# Side-chain swaps in an antibody Fv against a cyclophilin-like domain

## The covered surface

The antibody Fv covered a patch of strands and adjoining loops on a cyclophilin-like domain-containing protein from Erysipelotrichaceae. Aromatic side chains projected from the strands, the loops offered glycines and small polar residues, and several charged groups lay among them.

Target sequence: MLLCGCAGTQNEMAEKGKEMKKEMELCINGEQSMVRWEENETVSGLMDMLDEEGPIDISMHLYGGFEQVGDLGRDLISSDKRITTSPGDIVLYQGNQIVVFFGSNTWEYTRLGTITDGSQQKLEADDVTISLKKRD

Starting design: VH: QVQLVQSGAEVKKPGASVKVSCKAFGYTFADYNIHWVRQAPGQGLEWVGWINASSGYTKYAQKFQGRVTMTRDTSISTAYMELSRLRSDDTAVYYCARISPEAGKRGMDVWGQGTMVTVSS VL: DIQMTQSPSSVSASVGDRVTIACRASQDIYNQLNWYQQRPGKAPQLLIYAASNLHSGVPSRFSGSGSGTDFTLTINSLQPEDFATYYCQQHDGSAWTFGGGTKLEIK

Folding the sequences together gives this model.
């Protein structure tokens, strides 16, 4: 639930409404996944990166039998904590690798979001590309 | 000392089930996935699957899907593998092994001593 | 599943020899390959992880190399305790698989 305090002019409210419509979209091999994104500094940094570079494609590699790993291509501010991941979890590893789980691991990560529609099953494949963009 | 200690040898008839235990010592059990690997007499190593000790999530090799169940009890730092509808070709030594959760170091660095399971009429 | 092919299946060698063992993956596994040693009657032991890194306590006469699909394990100056079976194993795919093994015998 998003509740904005109404403190501005009509122009300010229109701009806030426009910004609140912008969300990240994840696609796995060209098909959209439904994701609940975290609200943290790292996700904000990722959204800023998308503002600067536009949509990005990330080549992923299967690793360890439970995750797909891809190089983000830059460092983001991160706050790694020891967590246990579940299928569908999306995390940042060491500030520069995006990791999407179809299994479970217990290690130091920064949470980015969670796939909510079961589409992480598509990650049990070779040659996975994920795409990130801001919704229009 | 880091160690995995498995339950003793089992002799079973075809159609029965066996449950092998693997108790961990000397490290934080919940931090590591446990893998099960078997070896038939005179044969090579065959991966059976893994369990995350904290979450309980599992992955099984396709060959064993529907016949194997991996569980754990974190309160006693013990992992289990149960294999059902046993056949004579399930005769093997069954090993448990832990694997580091750290990317770049995913080798089975500590193994149990193995549990011989013999399936015969 | 990613298939791992080891060669040779056995090799005879003398103490002091240099031995190489090959492992080939059916598809690119990058550096996600481990090597294990199994002495008769014993559990396997990790030798090499990530294709080329020695596990703690492994003698420096062991080395691993390769990436992609072709990998080798090298033992320099073979010692009596090195007569064992060696397995490669990949962890790139969702199912982990081992090579068929290479038995190293004394000549």
């Amino acid at each position: 639930m998003l509740l904005c305090g109404c403190a501005g002019t009509q122009n300010e409210m229109a701009e806030k409404g426009k910004e609140m419509k912008k969300e990240m979209e994840l696609c796995i091999n060209g098909e959209q996944s439904m994701v609940r994104w975290e609200e943290n500094e790292t996700v904000s940094g990722l959204m800023d990166m998308l503002d600067e570079e536009g949509p990005i494609d990330i080549s992923m590699h299967l690793y360890g039998g439970f995750e797909q790993v891809g190089d983000l291509g830059r460092d983001l501010i991160s706050s790694d904590k020891r967590i246990t991941t579940s299928p569908g979890d999306i995390v940042l590893y060491q500030g520069n690798q995006i990791v999407v789980f179809f299994g479970s691991n217990t290690w130091e990560y920064t949470r980015l979001g969670t796939i909510t529609d079961g589409s992480q099953q598509k990650l049990e494949a070779d040659d996975v590309t994920i795409s990130l963009k801001k919704r229009d | 000392q880091v160690q995995l200690v498995q339950s003793g040898a089992e002799v079973k008839k075809p159609g029965a089930s066996v449950k092998v235990s693997c108790k961990a010592f000397g490290y934080t059990f919940a931090d590591y996935n446990i893998h099960w690997v078997r070896q038939a007499p005179g044969q090579g190593l065959e991966w059976v699957g893994w369990i995350n000790a904290s979450s309980g999530y599992t992955k099984y090799a396709q060959k064993f899907q529907g016949r194997v169940t991996m569980t754990r009890d974190t309160s006693i730092s013990t992992a289990y593998m149960e294999l059902s509808r046993l056949r004579s070709d399930d005769t093997a030594v069954y090993y448990c092994a832990r694997i580091s959760p750290e990317a770049g170091k995913r080798g089975m660095d500590v193994w149990g001593q193995g549990t011989m399971v013999t399936v015969s009429s | 599943d990613i298939q791992m092919t080891q060669s040779p299946s056995s090799v005879s060698a003398s103490v002091g020899d240099r031995v190489t063992i090959a492992c080939r993956a059916s598809q690119d596994i990058y550096n996600q390959l481990n090597w294990y040693q199994q002495r008769p009657g014993k559990a396997p032991q990790l030798l090499i992880y990530a294709a080329s890194n020695l596990h703690s306590g492994v003698p420096s006469r062991f080395s691993g190399s390769g990436s992609g699909t072709d990998f080798t394990l090298t033992i320099n100056s073979l010692q009596p305790e090195d007569f064992a079976t060696y397995y490669c194993q990949q962890h790139d795919g969702s199912a982990w698989t081992f090579g068929g093994g290479t038995k190293l015998e004394i000549k």

All structures and outcomes were computed, reflecting predicted interface quality without experimental support. Residues were numbered sequentially along each chain, not by an antibody scheme, and those of the binder are marked heavy or light. Each mutant was made from the current lead, initially the starting design, and ranked against it.

## CDR-L1 and CDR-H2 at the target's polar loops

The first mutant carried light Q27D in CDR-L1, where the glutamine had formed a hydrogen bond with target Asp126. The predicted effect was negative, and the starting design remained the current lead. The mutant could not be placed reliably on the target. Aspartate lacks glutamine's donor amide, so the swap probably exchanged a hydrogen bond for repulsion between carboxylates.

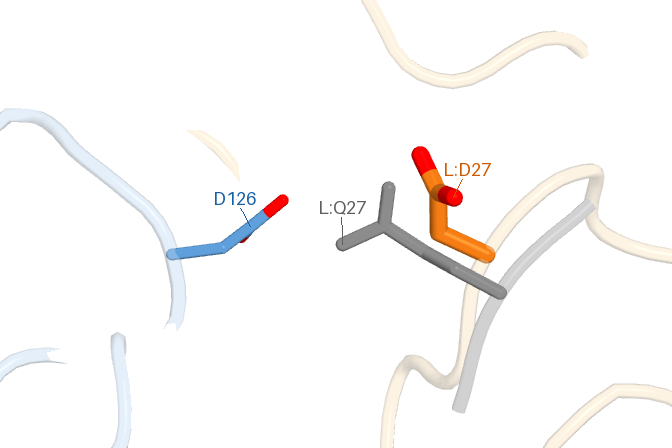
Light Q27D is shown with target Asp126, with the old side chain in gray, the new one in orange and the target in blue. The close-ups each come from a single predicted structure, whose polar contacts are dashed; some don't hold up in repeat predictions, and the text doesn't count them.

Heavy N52H replaced a CDR-H2 asparagine that had rested against target Ser104. This swap was predicted to be harmful and was not kept. No dependable model of the new contacts emerged, although an imidazole ring may have been too bulky for a space that suited a small amide.

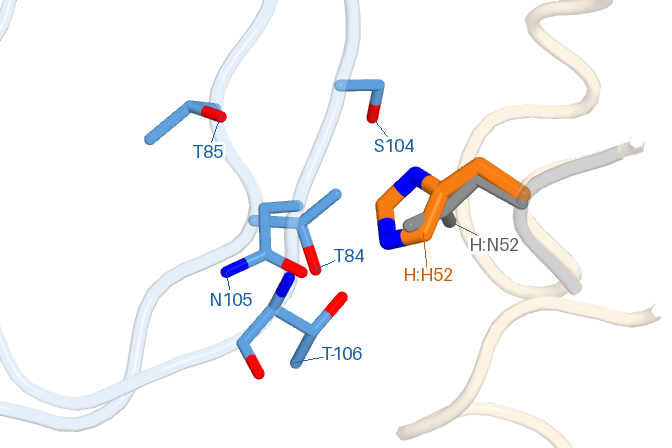
Heavy N52H is laid onto the earlier design's pose, near target Thr84, Ser104, Asn105 and Thr106.

## CDR-H3 on the aromatic strands

Heavy Arg106 lay against target Tyr63 and Phe66 and formed a salt bridge with target Glu67. Shortening it through R106S had a negative predicted effect, so the arginine stayed. The resulting pose was uncertain. Serine has neither the charge to pair with glutamate nor the length to cover the rings, and either loss could have mattered.

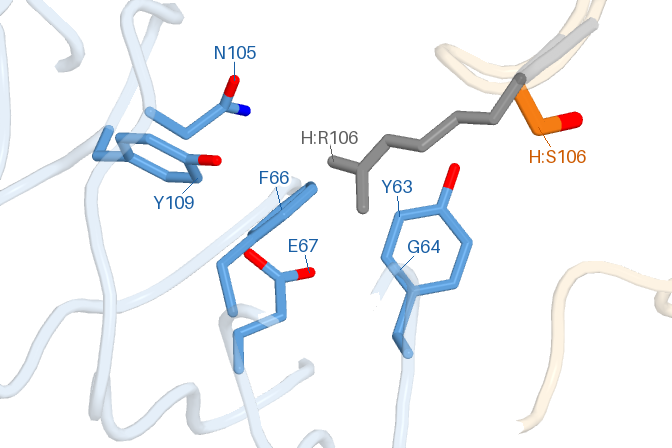
Heavy R106S is shown among target residues including Tyr63, Phe66 and Glu67.

In heavy P101N, the proline being replaced had packed against target Trp107, while its backbone hydrogen-bonded to target Asn105. The swap was predicted to be harmful and was set aside. The complex was not modelled with confidence, but losing the proline ring plausibly loosened this part of CDR-H3.

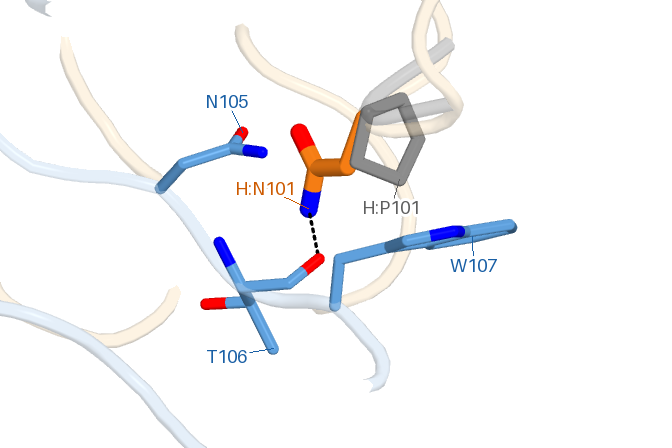
Heavy P101N is shown beside target Asn105, Thr106 and Trp107.

Further along the loop, heavy A103P altered an alanine that touched target Tyr63 and Tyr93. The predicted effect was strongly positive, and this mutant became the current lead. The proline kept the contact with target Tyr93 and met Trp107 in place of Tyr63. Proline rings often sit well on aromatic faces, and the restricted backbone may also have held the loop in a suitable shape.

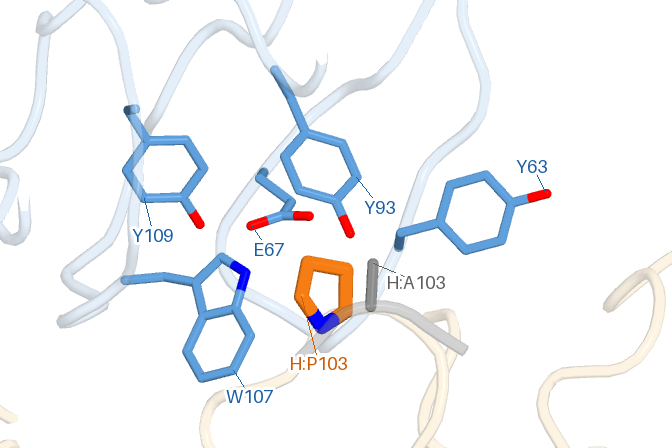
Heavy A103P is shown among target residues including Tyr63, Tyr93 and Trp107.

## CDR-H2 beside target Pro87

Heavy Tyr57 lay across target Ser86, Pro87 and Ser104, and Y57R exchanged its ring for a long, charged side chain. This was predicted to be very harmful, and the current lead was unchanged. No trustworthy pose was obtained. A flexible arginine was probably a poor substitute for a flat ring on this uncharged patch.

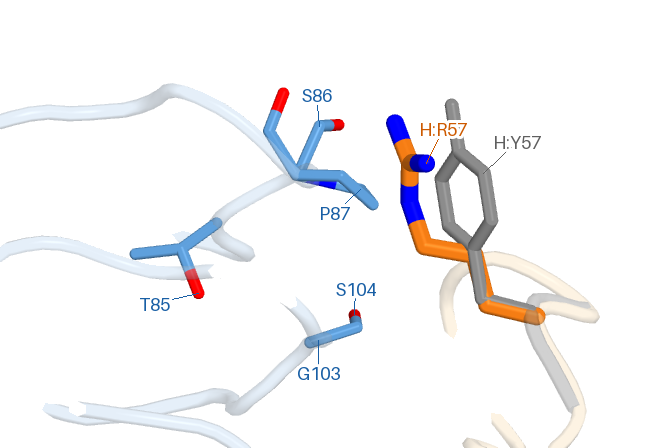
Heavy Y57R is laid onto the earlier design's pose, near target Ser86, Pro87 and Ser104.

Heavy Y57N put a short, neutral amide in place of the same tyrosine. Its predicted effect was also strongly negative, and the tyrosine was retained. The placement was again uncertain. Since a neutral replacement also fared badly, loss of the ring seemed a better explanation than added charge alone.

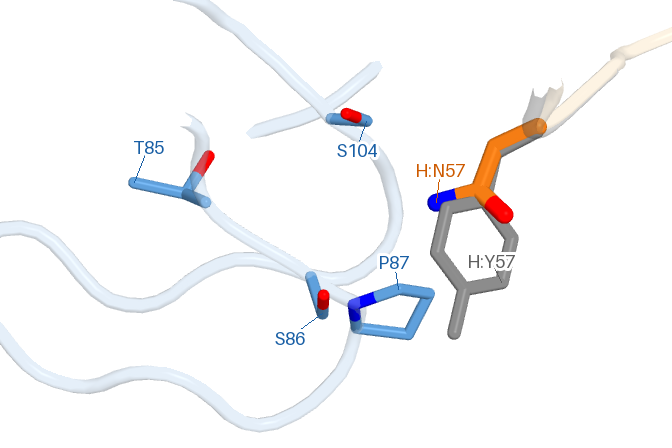
Heavy Y57N is laid onto the earlier design's pose, beside target Thr85, Ser86, Pro87 and Ser104.

## Light and heavy loops around the strands

The next mutant combined heavy E102I with light Y30Q. The CDR-H3 glutamate had leaned on target Trp107, and the CDR-L1 tyrosine on target His61. Together the swaps were predicted to be harmful, and neither was carried forward. Both new residues kept the same partners, and heavy Asn52 gained a hydrogen bond to target Thr106. Glutamine may have covered the histidine less well than tyrosine had, but this mutant could not separate the two swaps.

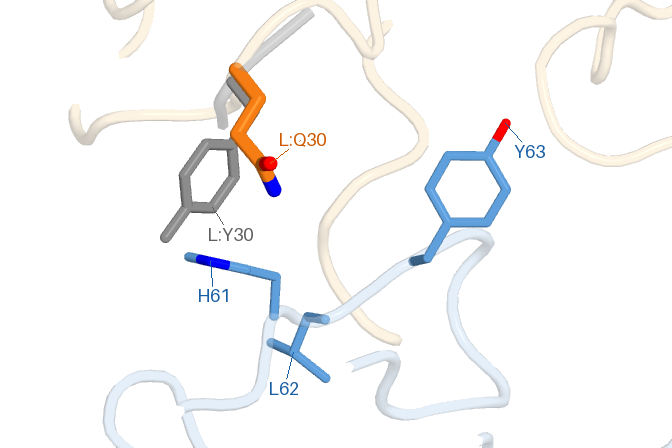
Light Y30Q is shown with target His61, Leu62 and Tyr63.

Light D92Y changed a CDR-L3 aspartate that touched target Leu62 and, in the starting design, had sat near the like-charged target Asp126. The swap was predicted to be helpful and joined heavy A103P in the current lead. Tyrosine still packed against target Leu62 and added a hydrogen bond to Asp126. The likely advantage was a neutral residue that offered a ring to the leucine and a donor to the carboxylate.

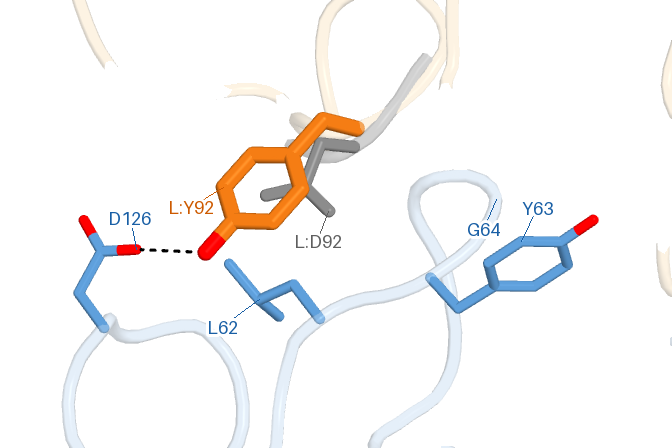
Light D92Y is shown with target Leu62, Tyr63, Gly64 and Asp126.

Heavy P103V replaced the proline lying against target Tyr93 and Trp107. With a negative predicted effect, it was not adopted. Valine touched target Tyr63 and Tyr93, as alanine had, and heavy Asn52 gained a hydrogen bond to target Thr106. Hydrophobic bulk alone therefore seemed insufficient, pointing to proline's rigidity or its contact with the tryptophan.

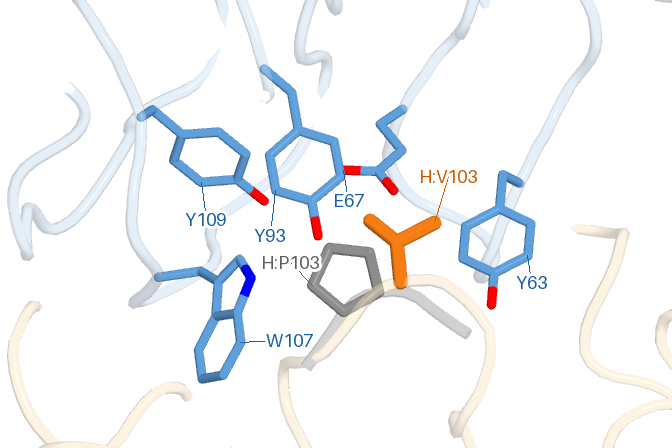
Heavy P103V is shown among target residues including Tyr63, Tyr93 and Trp107.

Heavy A30T and heavy I99L were introduced together. The CDR-H1 alanine had only grazed target Thr106, and the CDR-H3 isoleucine had made no consistent contact with the target. The predicted effect was positive, and both swaps entered the current lead. Heavy Thr30 remained at the margin, whereas heavy Leu99 and heavy Asn33 now packed against target Phe66. Light Trp96 lost its hydrogen bond to the backbone of target Gly64. Fuller enclosure of the phenylalanine was a plausible source of the gain, although neither swap was tested alone.

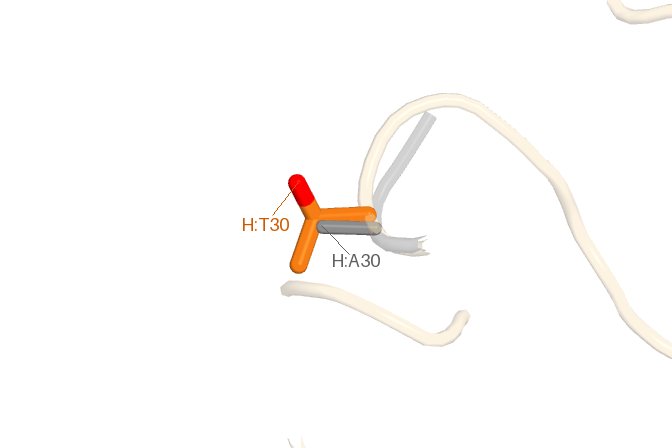
Heavy A30T is shown with no target residue close enough to be drawn.

Heavy E102I was then made by itself, again replacing the glutamate beside target Trp107. It was predicted to be harmless, ranking about level with the current lead, which was retained. Isoleucine packed against the same tryptophan, suggesting that this contact did not need a charge. The result also made light Y30Q the likelier cause of the earlier pair's decline, though the background had since changed.

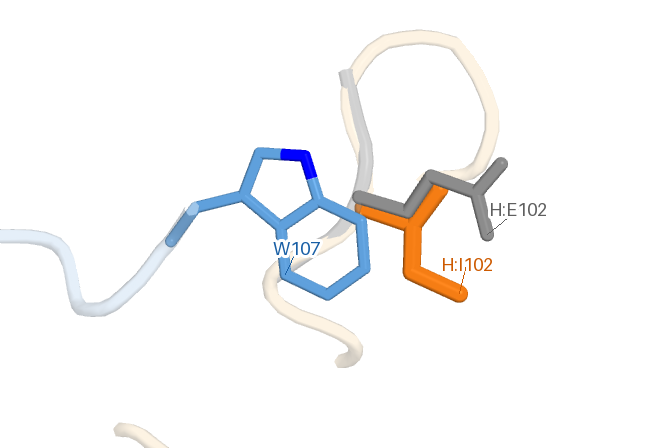
Heavy E102I is shown next to target Trp107.

## Heavy-chain loops along target Ser104 to Trp107

Heavy Y57Q returned to the tyrosine spanning target Ser86, Pro87 and Ser104. A large negative effect was predicted, and the mutant was dropped. Glutamine reached target Pro87 and Ser104 but not Ser86, and heavy Asn33 lost its contact with target Phe66. Taken with the arginine and asparagine mutants, this suggested that the patch favored a broad aromatic surface over polar side chains, whether short or long.

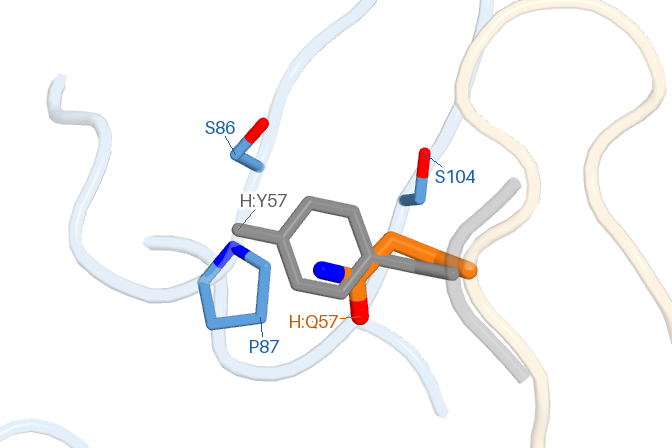
Heavy Y57Q is shown with target Ser86, Pro87 and Ser104.

Heavy P101N was repeated in the current lead, where the proline still met target Trp107 and hydrogen-bonded through its backbone to target Asn105. Here the swap was predicted to be very harmful, and proline was kept. Asparagine preserved both interactions and added a hydrogen bond to the backbone of target Thr106. Elsewhere, heavy Arg106 gained contact with target Gly64, while heavy Ser54 lost its hydrogen bond to target Thr84. These changes did not readily explain so large a decline, but lost loop rigidity would fit both tests of this swap.

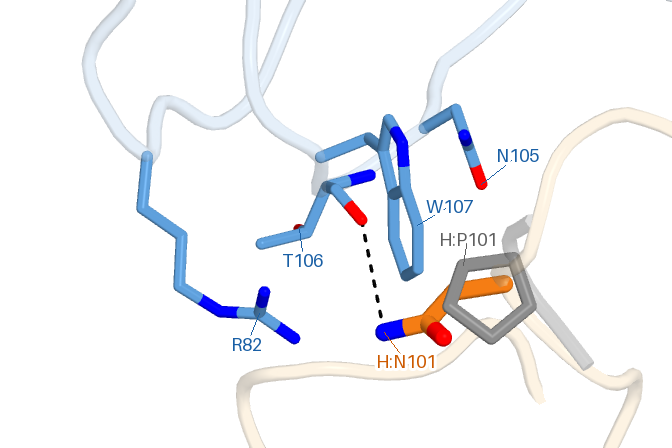
Heavy P101N is shown with target Arg82, Asn105, Thr106 and Trp107.

## CDR-L3 and the tip of CDR-H2

Light Y92H and light G93I altered neighboring CDR-L3 positions. The tyrosine had packed against target Leu62 and hydrogen-bonded to target Asp126, while the glycine had just brushed target Gly65. The pair had a negative predicted effect and was not kept. Histidine retained both interactions and added a hydrogen bond to the backbone of target Leu62, a residue that the isoleucine also touched. However, light Ser94 lost a hydrogen bond to target Glu124. Replacing glycine with a branched residue may have strained the loop, but neither swap could be blamed individually.

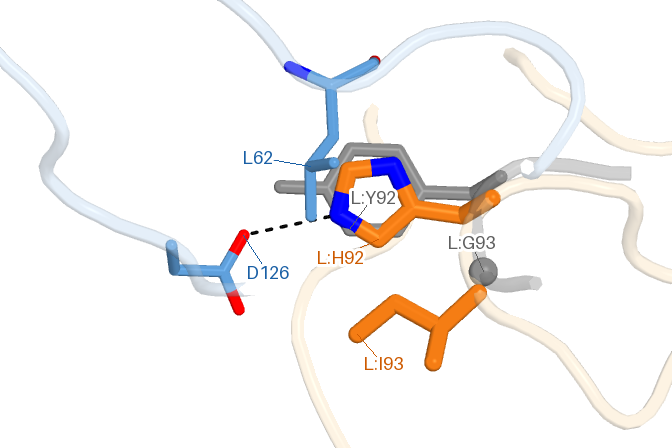
Light Y92H and light G93I are shown with target Leu62 and Asp126.

Another mutant paired heavy S55Q with light W96N. The CDR-H2 serine had hydrogen-bonded to target Ser104, and the CDR-L3 tryptophan had covered target Gly64. This combination was predicted to be harmful, leaving the current lead in place. Glutamine rested on target Thr84 without the serine's hydrogen bond, and asparagine made no lasting contact. Heavy Tyr57 gained a hydrogen bond to target Ser86, while heavy Asn33 no longer packed against target Phe66. The cost may have come from the missing serine hydroxyl, the missing indole or both.

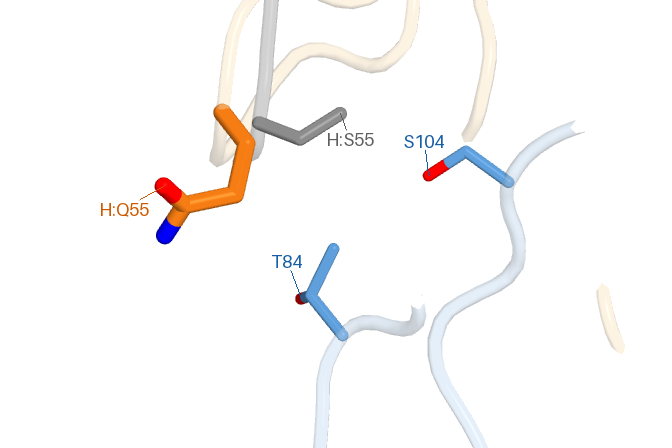
Heavy S55Q is shown with target Thr84 and Ser104.

## The whole interface

The best design of the series carried heavy A30T, I99L and A103P together with light D92Y. It ranked far above the starting design, and its interface was predicted with confidence.

Final design: VH: QVQLVQSGAEVKKPGASVKVSCKAFGYTFTDYNIHWVRQAPGQGLEWVGWINASSGYTKYAQKFQGRVTMTRDTSISTAYMELSRLRSDDTAVYYCARLSPEPGKRGMDVWGQGTMVTVSS VL: DIQMTQSPSSVSASVGDRVTIACRASQDIYNQLNWYQQRPGKAPQLLIYAASNLHSGVPSRFSGSGSGTDFTLTINSLQPEDFATYYCQQHYGSAWTFGGGTKLEIK

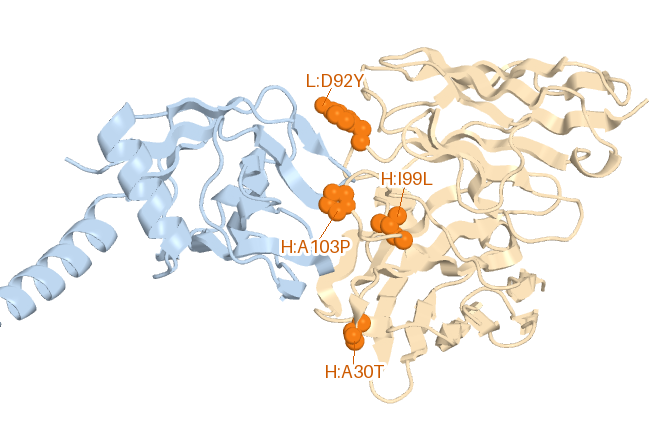
The final complex is shown with the target in pale blue, the binder in pale orange and the side chains that differ from the start as orange spheres.

Overall, the predictions favored a binder that covered the target's aromatic residues with a compact, probably stiff CDR-H3. Prolines at heavy 101 and 103 met target Trp107, the latter also reaching Tyr93, and arginine at heavy 106 combined packing against target Tyr63 and Phe66 with a salt bridge to Glu67. Leucine at heavy 99, favored only as tested alongside threonine at heavy 30, added cover for target Phe66. Heavy 102 accepted either glutamate or isoleucine.

Around this core, the predictions preferred tyrosine at heavy 57 over target Pro87, a small asparagine at heavy 52, and neutral hydrogen-bond donors facing target Asp126, namely glutamine at light 27 and tyrosine at light 92. Paired swaps gave weaker support for keeping heavy Ser55 and light Tyr30, Gly93 and Trp96. The models disfavored acidic residues near target Asp126, non-aromatic polar residues at heavy 57 and the loss of either CDR-H3 proline, even when the mutant formed new hydrogen bonds.